Minibinder designs against a PadR family regulator

The target was a PadR family transcriptional regulator from Actinomycetota, possibly a single domain of the protein.

Target sequence: MSLRHAALGLLSQEPGSGYDLLKRFKLSMDNVWPATQSQLYGELNKLAAAGLIKASDTGPRGRKEYAITDAGRAELNRWITSPQEDPPIRNAALLRVFLLGHLPPGQARKYLESLLSLAEEEHAHYEQIRDAYDWSDDDDSFFARAVLEQGLRWTRHEIEWATWVIERLDRRGIRRSD

Starting binder: KKRKFSKELGEVLLQLQYLRANGEGRIDIRLMLAAVSDFLESDSDDFEDLYADFRKKVREYRESQ

Modelled complex:
């Protein structure tokens, strides 16, 4: 994921300094929004040179304040609607499942049970978030709720899938022991 | 009583789903969800408290490895 579109997205919400953006990125985990201070300021310079943002000295405490331009909004909108540019997703969990035949059946079952337990725990936490907040119809709330719904539905799917595999594995073990 | 939605909550949700989509960081998702649960059980409205708790949980997990 490119810092360019994350920065454009945040600046599309409100203007801010590099310090303001870095503060928001520091709250993210190292692997989600990887950014050193120099990488972020380097990206801001590139965006400004490309005319996608502009800088001024009118920000709080005399810091440079960046604002998205019309060209920047156009690039953000183009990128938002171009999912074909997304990098491939790697899924180590599915590779592990594909290889479970290399384990004794009891160990394979233990692994599947651990996947189910994790999915159940995650799903319950997503339900807690859903139920703790009032969700309004404004765009920010609506699409944030849509992101939460993906988590709820994905973990529900994982629970159903893992349950199915465990049940089928158990039936298979009964028949093979006969 | 239910809390009001804010853009900070939206950012937490985005980070959680981004970690999931990239196939690594299952423990980080789990620790962030635990920090969210602690935050929701508290009286705090300051998301800095959530992220400080999350960073503490990550540090403690890594030290226990």
């Amino acid at each position: 994921m490119s810092l360019r579109h994350a920065a454009l997205g945040l600046l599309s919400q409100e203007p801010g300094s590099g310090y303001d953006l870095l503060k928001r990125f520091k709250l993210s985990m190292d692997n989600v929004w990887p950014a050193t201070q120099s990488q972020l300021y380097g990206e801001l310079n590139k965006l400004a040179a490309a005319g996608l943002i502009k800088a001024s000295d009118t920000g709080p405490r005399g810091r440079k304040e960046y604002a998205i331009t019309d060209a920047g909004r156009a690039e953000l909108n183009r990128w938002i609607t171009s999912p074909q540019e997304d990098p491939p997703i790697r899924n180590a969990a599915l590779l592990r499942v594909f290889l479970l035949g290399h384990l004794p059946p009891g160990q394979a079952r233990k692994y599947l049970e651990s996947l189910l337990s994790l999915a159940e725990e995650e799903h319950a936490h997503y339900e807690q978030i859903r139920d703790a907040y009032d969700w309004s119809d404004d765009d920010d709330s609506f699409f944030a709720r849509a992101v939460l719904e993906q988590g709820l539905r994905w973990t529900r799917h994982e629970i159903e899938w893992a349950t199915w595999v465990i049940e089928r594995l158990d039936r298979r073990g009964i028949r093979r022991s006969d | 009583k239910k809390r009001k939605f804010s853009k900070e909550l939206g950012e937490v949700l985005l980070q959680l789903q981004y970690l999931r989509a990239n196939g690594e960081g299952r423990i980080d998702i789990r620790l962030m969800l635990a920090a969210v649960s602690d935050f929701l059980e508290s009286d705090s409205d300051d998301f800095e408290d959530l992220y400080a708790d999350f960073r503490k949980k990550v540090r403690e997990y890594r030290e226990s490895q």

The site was mostly helical. It took in the target's Leu118 to Trp154, including a loop bearing Tyr133 and Trp135, and a second patch around Leu27 to Val32. The binder met it with an N-terminal loop and three helices. All structures and outcomes here were computational predictions, not experimental measurements. Each design changed the parent, meaning the best binder up to that point.

1. Lys7Arg/Leu16Ile altered helix 1. Lys7 had formed a salt bridge with the target's Glu14 while lying near the like-charged Arg24, and Leu16 had only grazed Tyr126. The modelled interface improved, and this design became the parent. Arg7 lay lightly against the target's Gln13 and Asp140, and Ile16 packed against Tyr126, although the binder's Leu13 lost Trp135. Relief of charge repulsion or a closer fit to the tyrosine ring may have helped, but the changes were not tested apart.

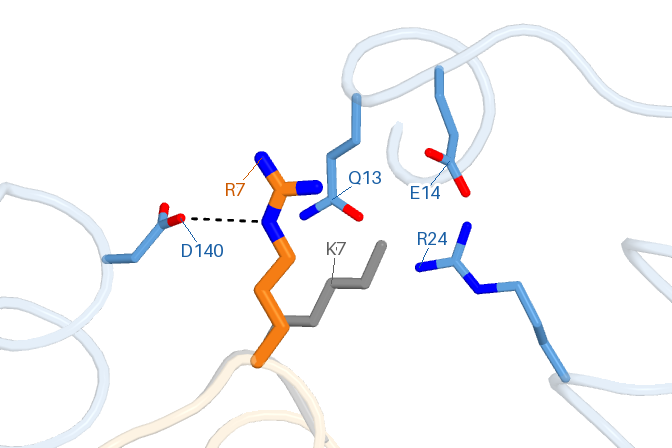
Lys7Arg near the target's Gln13, Glu14, Arg24 and Asp140, with the old side chain gray, the new one orange and target residues blue. Only one of the repeated predictions is pictured each time, with dashes for its possible hydrogen bonds; only those that persist from model to model count as bonds in the text.

2. Gln17Tyr/Glu48Ile replaced two lightly engaged residues. Gln17, in helix 1, had brushed the target's Tyr126, Val147, Gln150 and Gly151, and Glu48, in helix 3, had brushed Leu27. The design scored below the parent and was set aside. Tyr17 kept just a faint contact with Val147, and Ile48 sat no more firmly on Leu27. The added hydrophobic surface apparently found little to bury itself against.

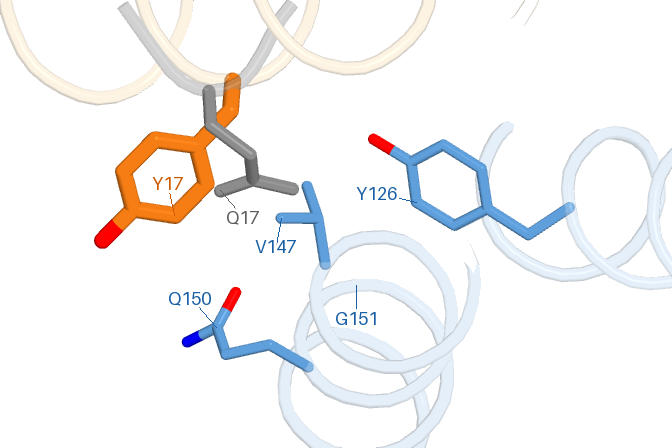
Gln17Tyr with the target's Tyr126, Val147, Gln150 and Gly151.

3. Phe5Pro/Glu11Tyr/Gln17Arg/Tyr18Val spanned the loop and helix 1. Phe5 had rested on the target's Trp135, Asp140, Ser141 and Ala144, and Glu11 had paired with Arg24. Gln17 was still loosely engaged, and Tyr18 had contacted the target's Met1 and Trp33. Together the changes improved the modelled interface, and all were carried forward. Pro5 lay along the target's Tyr133, Asp134, Trp135 and Ser141. Tyr11 hydrogen-bonded to Gln13 and packed against Leu10, Ser28 and Met29, while Val18 retained Trp33. Arg17 made a salt bridge with Glu122 and hydrogen bonds to Tyr126 and Gln150, and lay across Val147 and Gly151. Arginine's long stem and charged tip plausibly suited this mixed surface, though no single change could be credited.

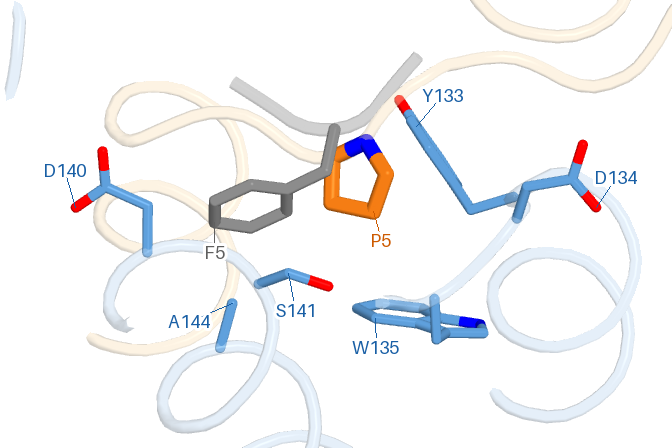
Phe5Pro beside the target's Tyr133, Asp134, Trp135, Asp140, Ser141 and Ala144.

4. Leu19Phe enlarged a helix 1 side chain that had packed against the target's Val32. The modelled interface deteriorated, so leucine stayed. Phe19 contacted the target's Asn31 instead, and the binder's Gln15 lost Met29. The rigid ring probably fitted less well, trading a hydrophobic partner for a polar one.

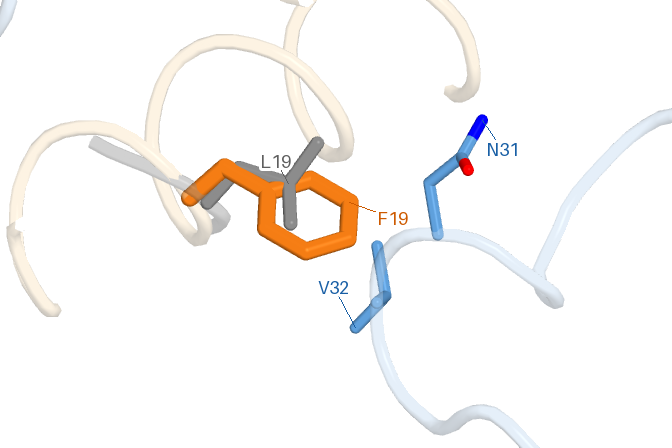
Leu19Phe next to the target's Asn31 and Val32.

5. Arg3Ser/Arg30Val/Glu48Asn/Phe54His touched the loop and helices 2 and 3. The backbone of Arg3 had hydrogen-bonded to that of the target's Ala132 and Asp134, and the residue had packed against Tyr133. Arg30 had lain on Leu118 and paired with Glu121, Glu48 had rested on Leu27, and Phe54 had skimmed Asn31. This design scored far below the parent and was dropped. Ser3 kept only the backbone bond to Asp134, Asn48 still met Leu27, and neither Val30 nor His54 held a steady contact. A loosened loop and the missing salt bridge were both likely costs.

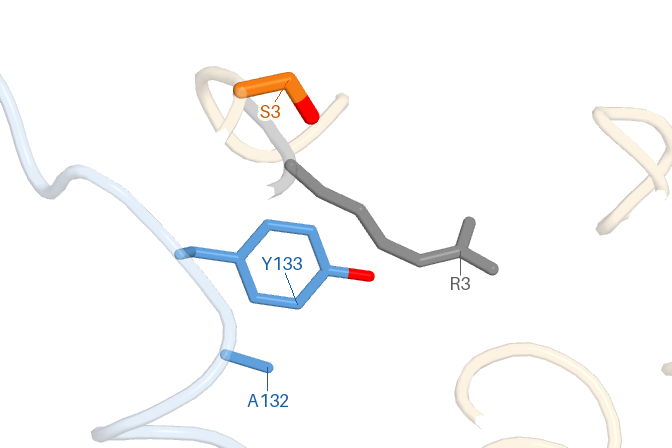
Arg3Ser alongside the target's Ala132 and Tyr133.

6. Val18Gln/Leu40Tyr replaced two aliphatic residues. Val18 had contacted the target's Trp33, and Leu40, in helix 2, had nestled among Gln128, Ile129, Ala132 and Tyr133. The result scored below the parent, which was retained. Gln18 shifted to the target's Asn31 and Val32, while Tyr40 kept leucine's partners and added a hydrogen bond to Tyr133. The binder's Gln15 lost Met29 and Val32. Lost hydrophobic packing may have outweighed the new bond, but either change could have been responsible.

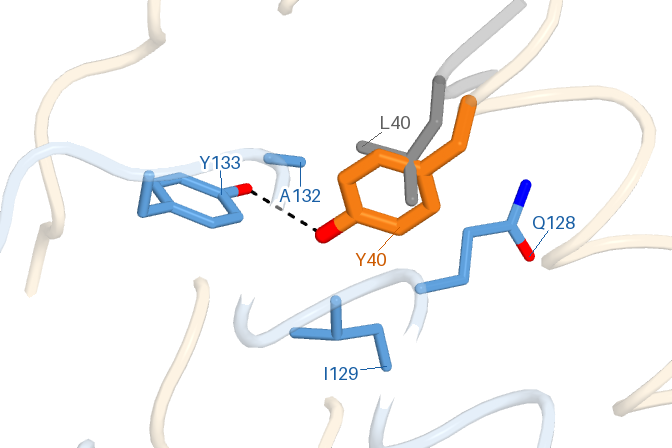
Leu40Tyr among the target's Gln128, Ile129, Ala132 and Tyr133.

7. Gly10Asp/Arg17Gln lay within helix 1. Gly10 had just reached the target's Ala144, whereas Arg17 had engaged Glu122, Tyr126, Val147, Gln150 and Gly151. The modelled interface deteriorated sharply, and neither change was kept. Asp10 pressed against Ala144, and Gln17 retained only Val147. The shorter, neutral glutamine made none of arginine's polar contacts, and a carboxylate against alanine may have added a desolvation cost.

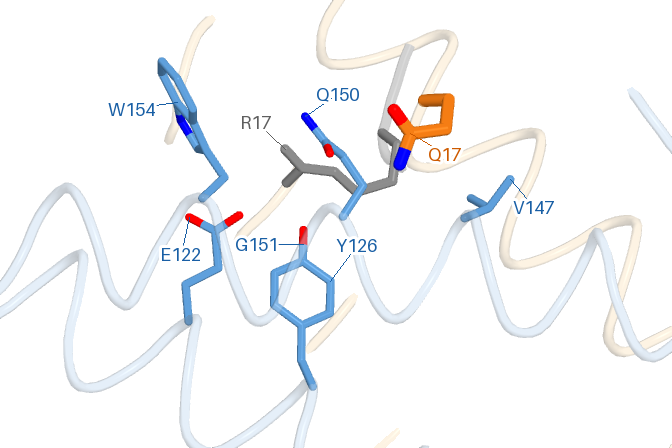
Arg17Gln with the target's Glu122, Tyr126, Val147, Gln150, Gly151 and Trp154.

8. Arg26Val shortened a helix 2 residue that had packed against the target's Leu118. The design scored above the parent and took its place. Val26 still met Leu118, while elsewhere the binder's Tyr11 lost Leu10, Arg17 lost its packing on Tyr126 and Arg20 lost a salt bridge with Glu158. The contacts did not explain the gain. Possibly a compact hydrophobic group covered the leucine at less cost than a flexible, charged one.

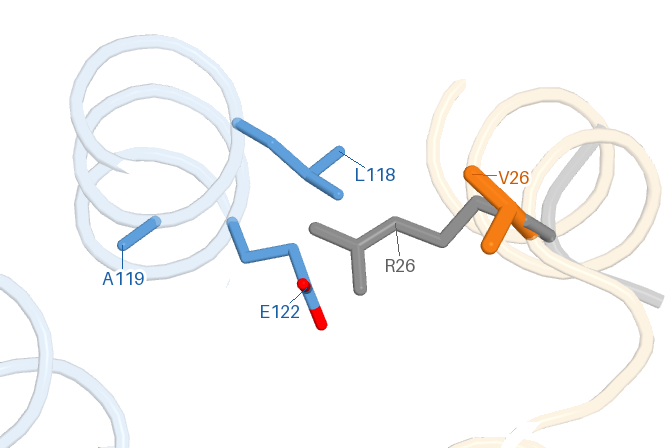
Arg26Val near the target's Leu118, Ala119 and Glu122.

9. Leu9Glu/Phe39Tyr made helices 1 and 2 more polar. Leu9 had packed against the target's Tyr133 and Trp135, and Phe39 had grazed Tyr133. The design fell far below the parent and was discarded. Its position on the target could not be predicted reliably, so no new contacts could be assigned. A charge in place of leucine against these aromatic rings was the likelier cause, though it was not isolated.

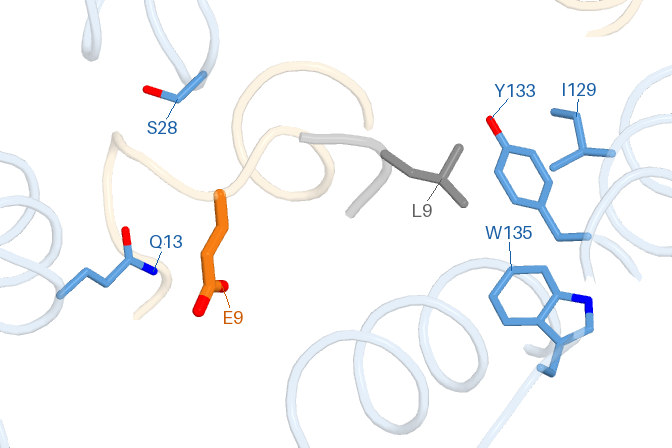
Leu9Glu, overlaid on the parent's pose, with the target's Gln13, Ser28, Ile129, Tyr133 and Trp135.

10. Leu13Phe enlarged a helix 1 residue that had sat against the target's Val147 and Leu148. The modelled interface deteriorated greatly, and Leu13 remained. Phe13 kept both partners and also reached Ile129, Trp135 and Ala144, but the binder's Leu33 lost Tyr126. The ring may have overfilled this hydrophobic hollow and displaced the neighboring helix, so touching more residues did not mean fitting better.

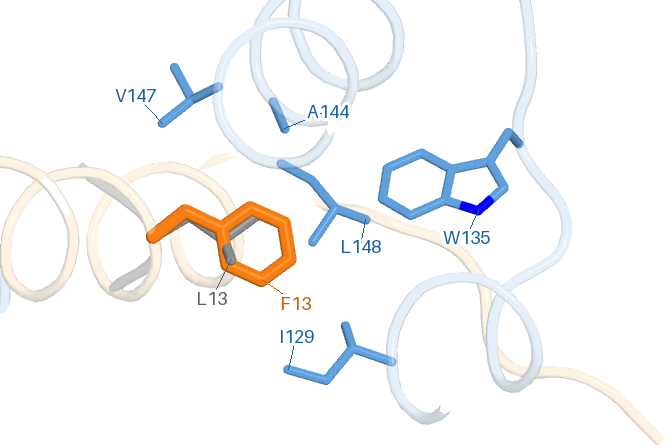
Leu13Phe among the target's Ile129, Trp135, Ala144, Val147 and Leu148.

11. Glu48Leu removed a charge from helix 3. In this parent, Glu48 had formed a salt bridge with the target's Lys23 as well as resting on Leu27. The design scored below the parent and went no further. Leu48 preserved the Leu27 contact but could not pair with the lysine. Glutamate seemed to serve both neighbors, consistent with the earlier designs carrying isoleucine or asparagine here.

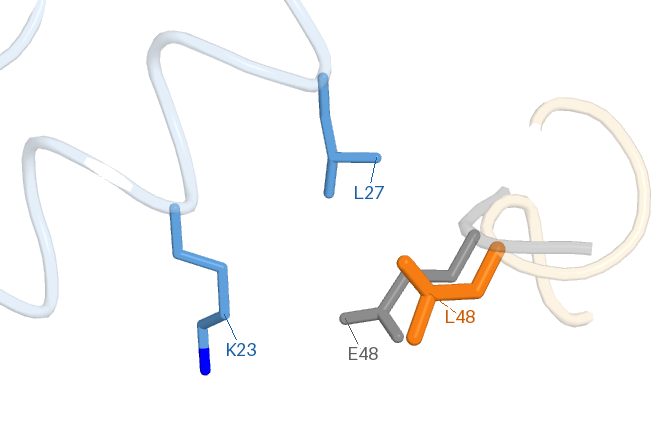
Glu48Leu beside the target's Lys23 and Leu27.

12. Pro5Phe/Arg17Gln restored two starting residues. Pro5 had lain along the target's Tyr133 to Trp135 and Ser141. Arg17 had hydrogen-bonded to Tyr126 and Gln150 and packed against Val147, Gly151 and Trp154. A large deterioration of the modelled interface followed, and the parent stood. Phe5 returned to Trp135, Asp140, Ser141 and Ala144, and Gln17 again held only Val147. The shared loss in designs 7 and 12 pointed to Arg17 as important, although each included a second change.

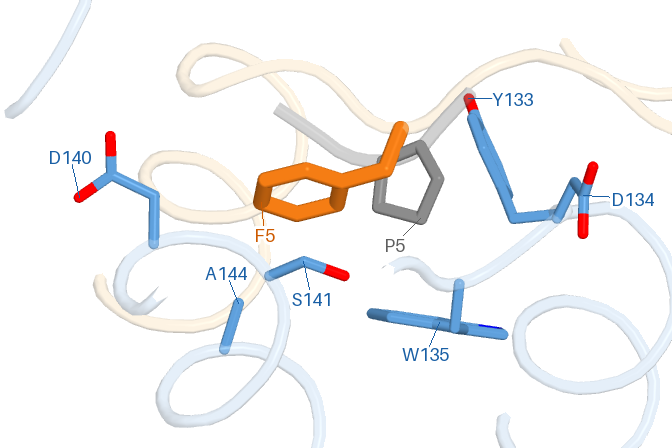
Pro5Phe with the target's Tyr133, Asp134, Trp135, Asp140, Ser141 and Ala144.

13. Arg7Glu/Leu9Lys/Leu14Lys/Tyr51Lys altered charges on helices 1 and 3. Arg7 had contacted the target's Gln13 and paired with Asp140, Leu9 had covered Tyr133 and Trp135, and Leu14 had brushed Val147. Tyr51 had packed against Leu27 and hydrogen-bonded to its backbone. The design scored far below the parent and was not adopted. No dependable binding pose emerged. Glu7 would presumably have repelled Asp140, and the lysines would have put charge against hydrophobic surface, at position 9 echoing design 9.

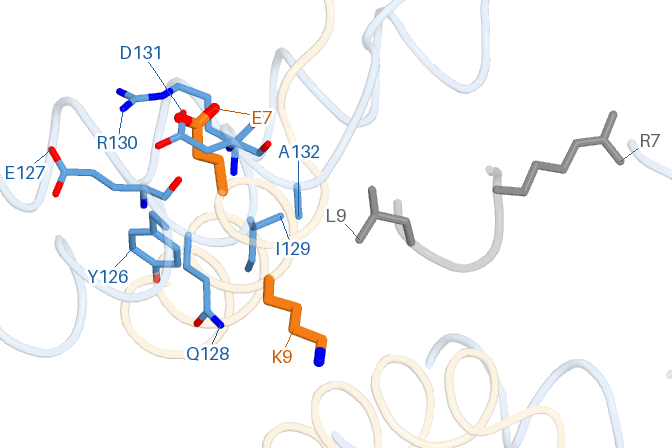
Arg7Glu and Leu9Lys, overlaid on the parent's pose, with the target's residues Tyr126 to Ala132.

14. Arg3Ile/Lys4Leu/Arg7Ala/Leu40Asn changed the loop and helices 1 and 2. Arg3 had made backbone bonds to the target's Ala132 and Asp134, and Lys4 had skimmed Tyr133. Arg7 had paired with Asp140, and Leu40 had packed against Gln128, Ile129, Ala132 and Tyr133. The design landed far below the parent, which was kept. Again the model could not place the binder with confidence. Several supports around the target's loop were probably weakened at once, and their effects could not be separated.

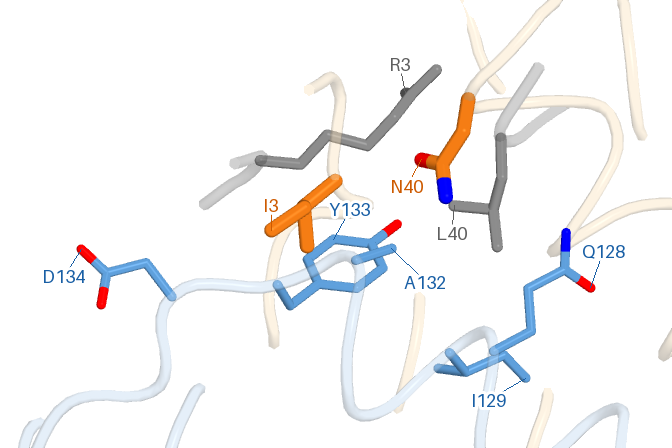
Arg3Ile and Leu40Asn, overlaid on the parent's pose, with the target's Gln128, Ile129, Ala132, Tyr133 and Asp134.

15. Met32Ile/Leu40Phe lay within helix 2. Met32 had contacted the target's Asn31, and Leu40 had occupied its niche by Ile129 and Tyr133. The modelled interface deteriorated markedly, and both changes were rejected. Ile32 had no lasting contact, and Phe40 touched only Ala132. The binder's Arg3, Pro5 and Leu9 each lost a contact with the target's Ala132 to Trp135 stretch. The ring may have pushed that stretch away, though Tyr40 had kept its partners in design 6 and Ile32 might have shared the blame.

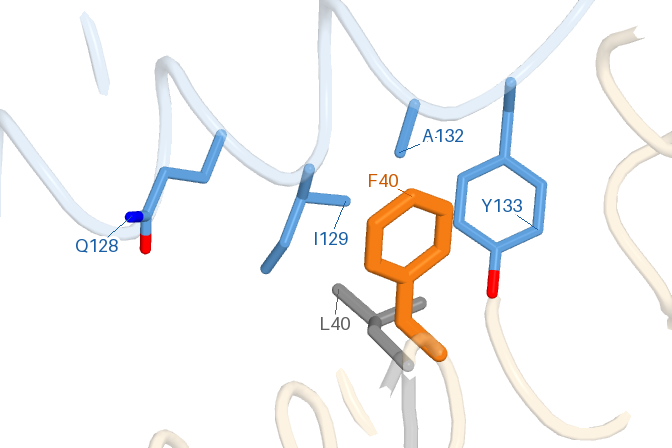
Leu40Phe with the target's Gln128, Ile129, Ala132 and Tyr133.

The best binder overall was design 8, carrying Phe5Pro/Lys7Arg/Glu11Tyr/Leu16Ile/Gln17Arg/Tyr18Val/Arg26Val. It scored far above the start, and its interface was predicted with confidence.

Final binder: KKRKPSRELGYVLLQIRVLRANGEGVIDIRLMLAAVSDFLESDSDDFEDLYADFRKKVREYRESQ

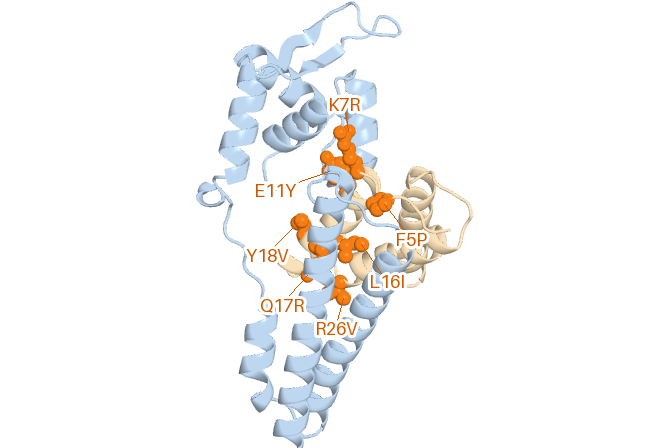
The final complex, with the target pale blue, the binder pale orange and side chains that differ from the start as orange spheres.

The predictions favored an aliphatic center on the binder: Leu9 against the target's Tyr133 and Trp135, Leu13 against Val147 and Leu148, Leu19 against Val32, and Leu40 by Ile129. Compact Val26 was preferred to arginine on the target's Leu118. The favored loop ran backbone to backbone with the target's Ala132 and Asp134 at position 3, with Pro5 alongside.

Around that center, the predictions favored long polar side chains with matching partners. The binder's Arg17 reached the target's Tyr126 and Gln150, and Tyr11 reached Gln13. Binder Arg7, Arg20 and Arg30 paired with the target's Asp140, Glu122 and Glu121, and binder Glu48 paired with Lys23. Single changes argued against phenylalanine at binder positions 13 and 19 and against leucine at 48. Combined changes gave less certain grounds to avoid a charge at 9, glutamine at 17, and aromatic or polar replacements for Leu40.